Biochemist: What surface does this antibody Fv cover on the DNA-binding NtrC family response regulator from Microcella?

The target is: MTAPEGSLATVLIADDDALVRGVLRMALSRAGYDVVEAADAPTAIAAAAEHSPRVVVLDINMPGGTLPETLRALRAQHPAIAVLVLSGESNAPRNLEGPLADFARKPIELDDLLDRVQRLVDPVTDPQ

The starting Fv is: VH: QVQLVQSGAEVKKPGASVKVSCKAFGYIFTKLHIHWVRQAPGQGLEWVGWINPRSGRTRYAQKFQGRVTMTRDTSISTAYMELSRLRSDDTAVYYCARGPRYSGTYALAYWGQGTMVTVSS VL: DIQMTQSPSSVSASVGDRVTIACQASQSIDDDLNWYQQRPGKAPQLLIYKASNLQSGVPSRFSGSGSGTDFTLTINSLQPEDFATYYCQQSDYKSQTFGGGTKLEIK

Predicted starting complex, target first:
């Protein structure tokens, strides 16, 4: 899947659950994003290198790598890449604060997903 | 500095409506939700709802469904809360509030000064 | 419907004391718990978000702990400005529920 022209931004969905990816893809595509998908950490890293997404929607429990390893690899190529981490568990990583990171629990309401992705695409620039 | 400035106090009769404004300063208004919270005299805090200023989407507490409408005007960075069919137990200070700069939490980091709404016959 | 129960409803304490305030949720809310301070006649001010994260500008004598259903706000070495009412709050995308408040009074 190549990055379409004229979109709001490219978003990578990295989740090993095909049903979750399908629901998220449909919501993001309808909102005007170009969507790329990956089912494991190595594929997500490769897709990010190829497509240069602005935001990665990243499952915390994805095969092929730990969250810290995957984040490090993504940011080594794309220091400004933003990440929305989704988890079925309450264990949020403590270093997910800042303009380039966010965390939400599954299941996420689709309006909540869209709000978070939009903020990450165009982060808040408060004076402080 | 982030600042939320609300409209002045209102005195209303039962059955009327009130519209409270909340003007945002010091940040890009469309980036973060505006929440409304009220506090009756001598009572605790009660969430009324939120609005996403970018999309205009809202969520209201069940207690207020059908009586509250939240809107915004992005050209003047202002959110509004309208409460209709007022009753004496709607007498409260109404606050607008905004979350923290980077958090995906719905905590309320910045608060307006409050607007006293008094409903009396 | 999530219910938030604060205890105690009031506390008398002296400057320099260590005070703890408890908040209990009727079901697990993970770490979606915030703490606020409200001085008489003023708007609330955020102290702690996500159970344990100190809001910018809040003194380090304030701390929060807990997850699931049981949460605690701790004030070490109480100062005169800390005499106020404290509220916990469950918050997420769908709903917000405040506790009933704890009034901290000078002894």

Structural biologist: It covers a largely acidic helix and nearby loops and strands. Every structure and binding outcome here is computed, not measured. Numbering is sequential along each chain; H: and L: mark the heavy and light chains, and target residues have no prefix.

Biochemist: What does H:R101P do?

Structural biologist: Predicted affinity increases, and this mutant becomes the parent sequence. In CDR-H3, H:Arg101 rests against Asp126, while proline contacts both Val124 and Asp126. H:Tyr110 also gains a hydrogen bond to Asp126, and H:Leu32 meets Arg119. Proline's rigidity may settle the loop against the target.

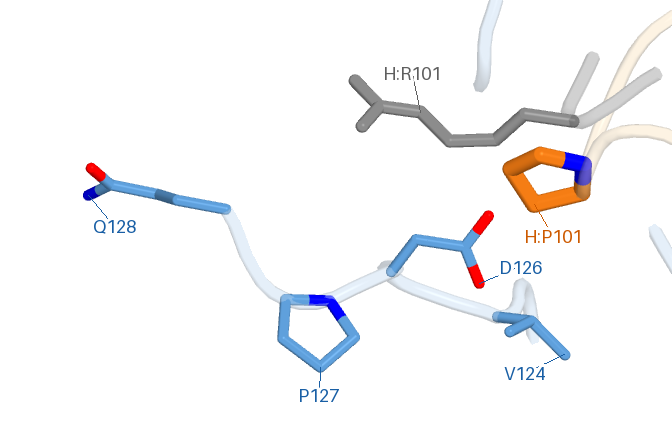
H:R101P near Val124, Asp126, Pro127 and Gln128, with the old side chain gray, the new one orange and target residues blue. Here and below, any dashes link polar atoms that lie close in one sampled model; a bond that most other predictions lack is treated as absent in the text.

Biochemist: And L:N53Q?

Structural biologist: It ranks about the same and is not kept. L:Asn53 in CDR-L2 has no stable contact, and the longer glutamine only grazes Asn95.

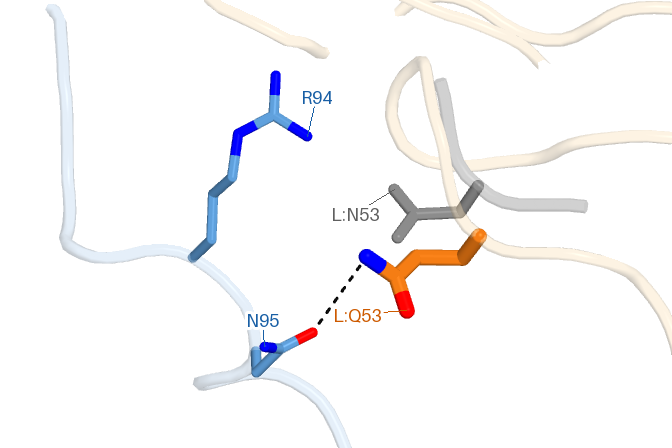
L:N53Q with Arg94 and Asn95.

Biochemist: What about L:A51Y, in the same loop?

Structural biologist: Predicted affinity is essentially unchanged, so alanine stays. Neither side chain consistently engages the target.

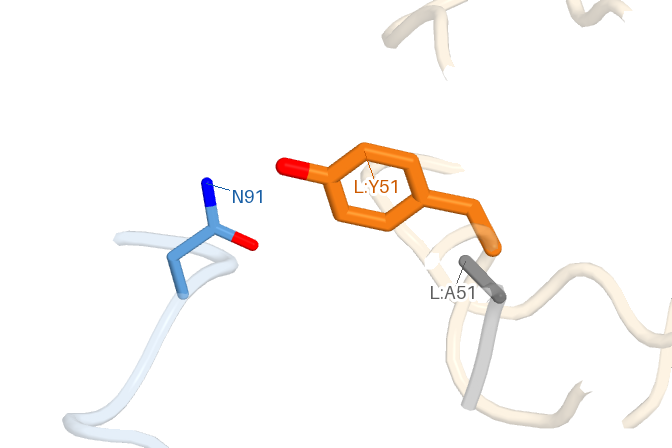
L:A51Y with Asn91.

Biochemist: How does H:Y110I fare?

Structural biologist: It is predicted to bind worse, so tyrosine stays. H:Tyr110 in CDR-H3 lies against Asp126 and hydrogen-bonds to it, whereas isoleucine, shorter and without a hydroxyl, makes no lasting contact. A salt bridge between L:Lys94 and Glu109 also disappears.

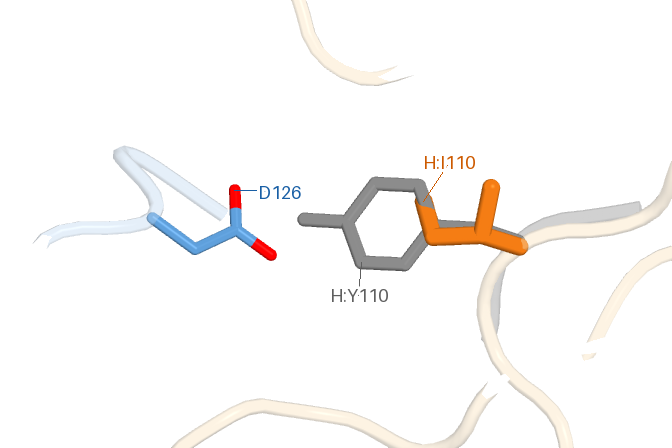
H:Y110I with Asp126.

Biochemist: What happens with H:K31R in CDR-H1?

Structural biologist: This mutant ranks higher and becomes the parent sequence. Lysine forms a salt bridge with Asp122 and a hydrogen bond to its backbone. Arginine bonds to the Pro123 backbone instead, still lying against Asp122 and Val124. The H:Thr30 backbone and H:Asn52 gain hydrogen bonds to Gln118, and L:Tyr93 meets Asp115. Together these may outweigh the lost salt bridge.

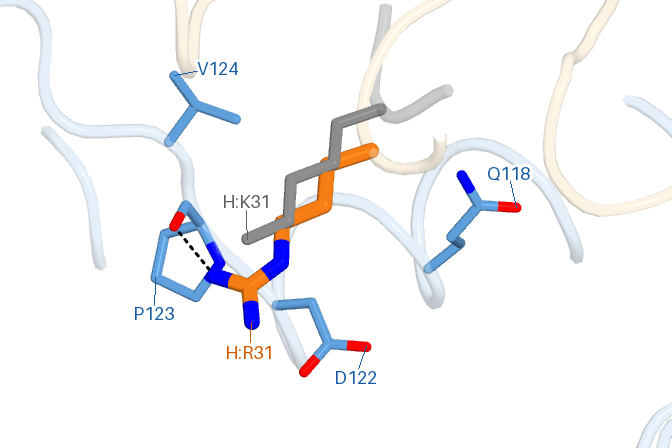
H:K31R with Gln118, Asp122, Pro123 and Val124.

Biochemist: And H:R54N + H:S103D?

Structural biologist: Predicted affinity decreases sharply, and both are dropped. In the parent sequence, H:Arg54 in CDR-H2 contacts Gln118 and pairs with Asp122, while the H:Ser103 backbone in CDR-H3 hydrogen-bonds to Arg119. The mutant cannot be placed reliably on the target, so its contacts offer no explanation, and neither substitution can be singled out.

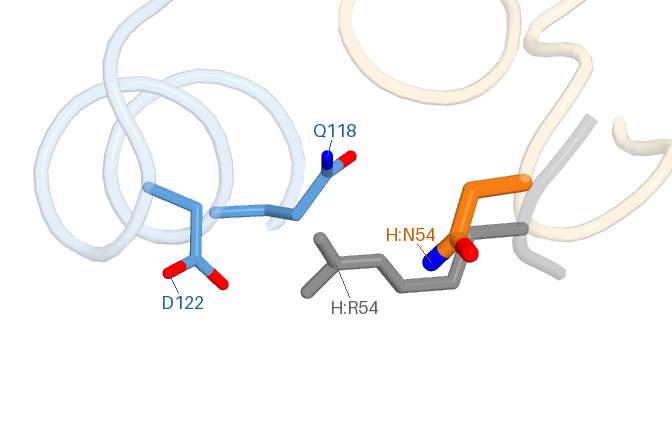
The H:R54N substitution with Gln118 and Asp122.

Biochemist: What about H:R54H?

Structural biologist: It is expected to reduce affinity, so arginine remains. Histidine, shorter and mostly neutral, loses the Asp122 salt bridge and only brushes Gln118. The hydrogen bonds from H:Thr30 to Gln118 and H:Arg31 to Pro123 go too. Reach and positive charge both seem useful here.

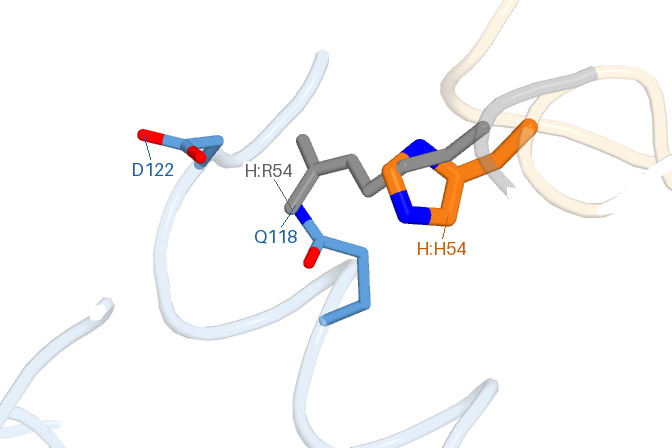
H:R54H with Gln118 and Asp122.

Biochemist: How does H:R31N + H:Y102G compare?

Structural biologist: It ranks lower and is set aside. Asparagine keeps the Val124 contact but hydrogen-bonds to the backbone of Asp122 rather than Pro123. Glycine removes the CDR-H3 ring that lies against Gly98 and Pro99, leaving only glancing contacts, and L:Tyr93 loses Asp115. Either substitution, or both, could be responsible.

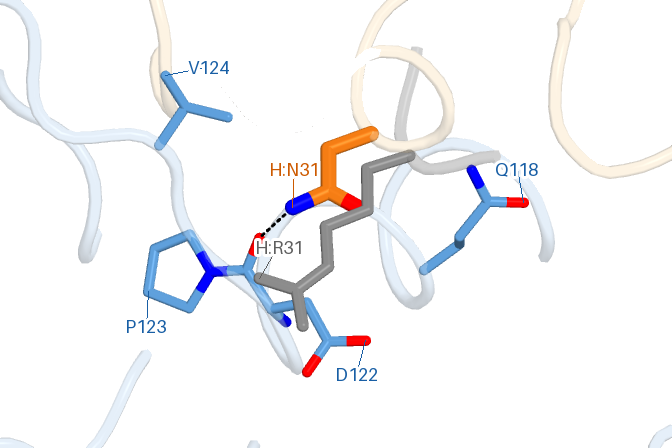
The H:R31N substitution with Gln118, Asp122, Pro123 and Val124.

Biochemist: And H:R57K in CDR-H2?

Structural biologist: Predicted binding is similar, and the parent sequence stands. Lysine preserves arginine's packing and salt bridge with Asp111, suggesting that either cation serves, although other residues lose contacts with Asp115 and Gln118.

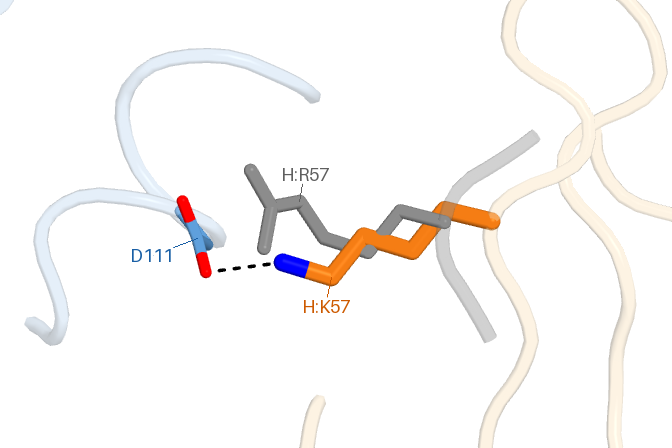
H:R57K with Asp111.

Biochemist: What does H:L32F + H:S103E do?

Structural biologist: This mutant is expected to be a far weaker binder and is discarded. In the parent sequence, H:Leu32 touches Arg119 and Val124, and H:Ser103 bonds to Arg119. No dependable arrangement emerges for the mutant, so the fate of those contacts is unknown.

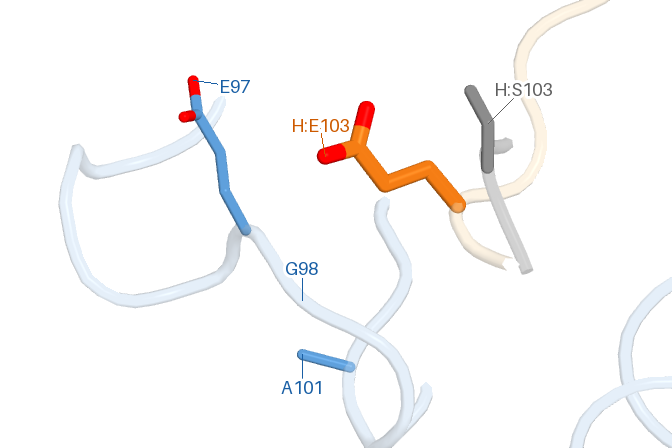
The H:S103E substitution with Glu97, Gly98 and Ala101.

Biochemist: And H:L32F alone?

Structural biologist: It is predicted to bind worse and is not kept. Phenylalanine gives up leucine's contacts with Arg119 and Val124 and just skims Asp126, while H:Pro101 also loses Val124. The ring may be too bulky for this spot in CDR-H1. The decline is smaller than the double mutant's, suggesting that H:S103E adds its own penalty there.

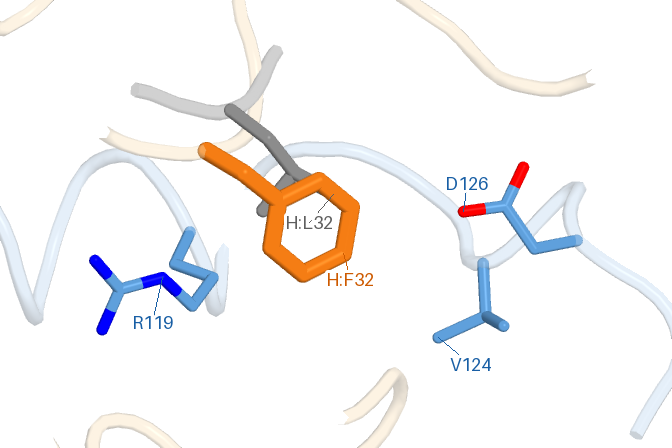
H:L32F with Arg119, Val124 and Asp126.

Biochemist: How about H:S103P?

Structural biologist: It is expected to enhance affinity and joins the parent sequence. Serine's backbone hydrogen bond to Arg119 gives way to proline's packing against Pro99, Asp102, Arg119 and Leu120. L:Tyr93 gains a hydrogen bond to the Asp111 backbone, though H:Tyr102 leaves Gly98 and Pro99. A compact, uncharged ring plausibly suits this partly nonpolar patch, where Asp102 could repel an acid.

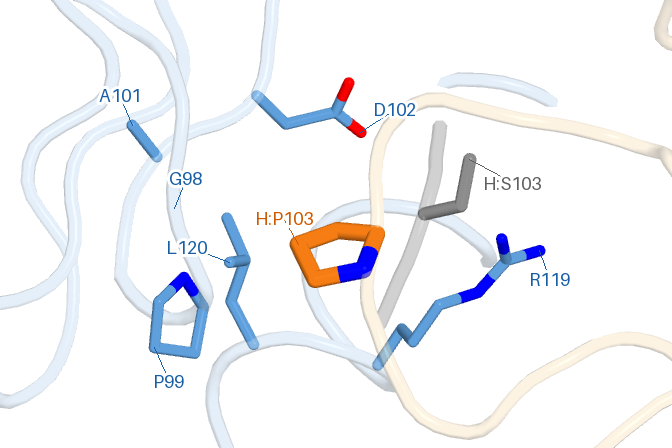
H:S103P with Pro99, Asp102, Arg119 and Leu120.

Biochemist: What happens with H:L32V + H:G99L?

Structural biologist: Predicted affinity increases, and both are carried forward. The smaller H:Val32 keeps Val124 but releases Arg119, which H:Leu99 now contacts from a CDR-H3 position where glycine has no regular partner. H:Arg98 gains Val124, and H:Pro103 trades Asp102 for Leu100. The two substitutions may complement each other, but their effects cannot be separated.

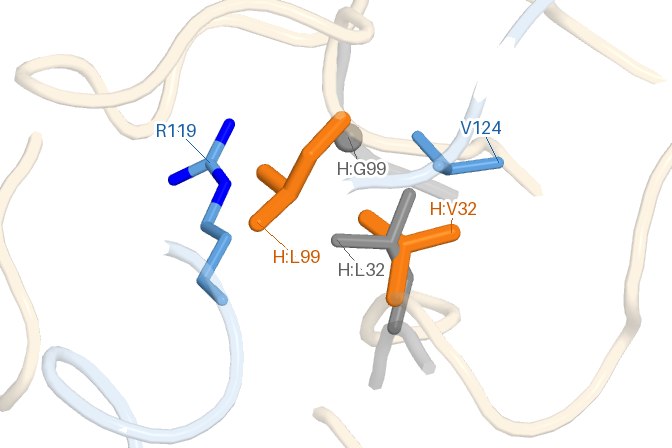
H:L32V + H:G99L with Arg119 and Val124.

Biochemist: And H:L99F?

Structural biologist: It ranks lower, so leucine stays. Both side chains lie against Arg119, and H:Tyr106 even gains hydrogen bonds to Asp102 and Arg116, so the contacts do not explain the decline.

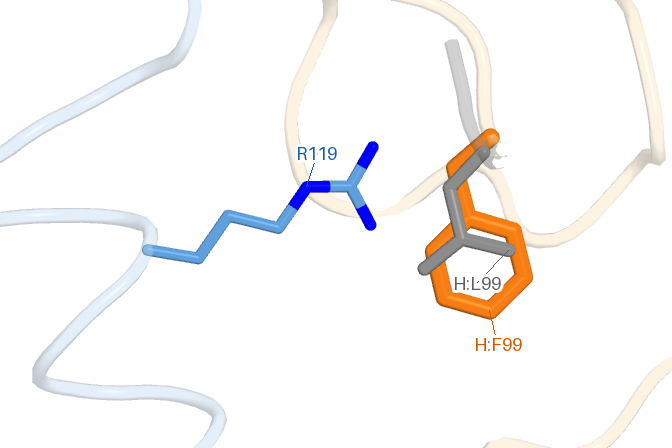
H:L99F with Arg119.

Biochemist: Which design ranks highest overall?

Structural biologist: The one carrying H:K31R + H:L32V + H:G99L + H:R101P + H:S103P. It is predicted to bind far better than the starting Fv, with a confidently modelled interface.

Its sequence is: VH: QVQLVQSGAEVKKPGASVKVSCKAFGYIFTRVHIHWVRQAPGQGLEWVGWINPRSGRTRYAQKFQGRVTMTRDTSISTAYMELSRLRSDDTAVYYCARLPPYPGTYALAYWGQGTMVTVSS VL: DIQMTQSPSSVSASVGDRVTIACQASQSIDDDLNWYQQRPGKAPQLLIYKASNLQSGVPSRFSGSGSGTDFTLTINSLQPEDFATYYCQQSDYKSQTFGGGTKLEIK

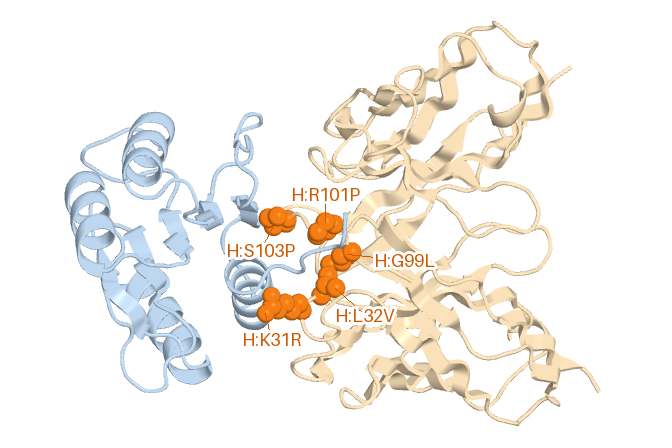
The final complex, with the target pale blue, the binder pale orange and side chains that differ from the start as orange spheres.

Biochemist: So what does this target want from a binder?

Structural biologist: The predictions favor cations and hydrogen-bond donors facing its acids: arginine at H:54 for Asp122, arginine or lysine at H:57 for Asp111, and tyrosine at H:110 for Asp126. Arginine is also preferred to lysine at H:31, by the Pro123 backbone. Several unvaried residues support the modelled interface, with H:His33, H:Asn52 and L:Tyr93 at Asp115, H:Arg59 and L:Lys94 at Glu109, H:Arg98 at Asp126, and L:Asp30 at Arg105.

Around Arg119, Leu120 and Val124, the predictions favor modest nonpolar side chains: prolines at H:101 and H:103, and valine at H:32 together with leucine at H:99. The CDR-L2 substitutions make little difference. The predictions disfavor phenylalanine at H:32 or H:99, histidine at H:54, isoleucine at H:110 and probably acids at H:103, although those acids appear only in double mutants.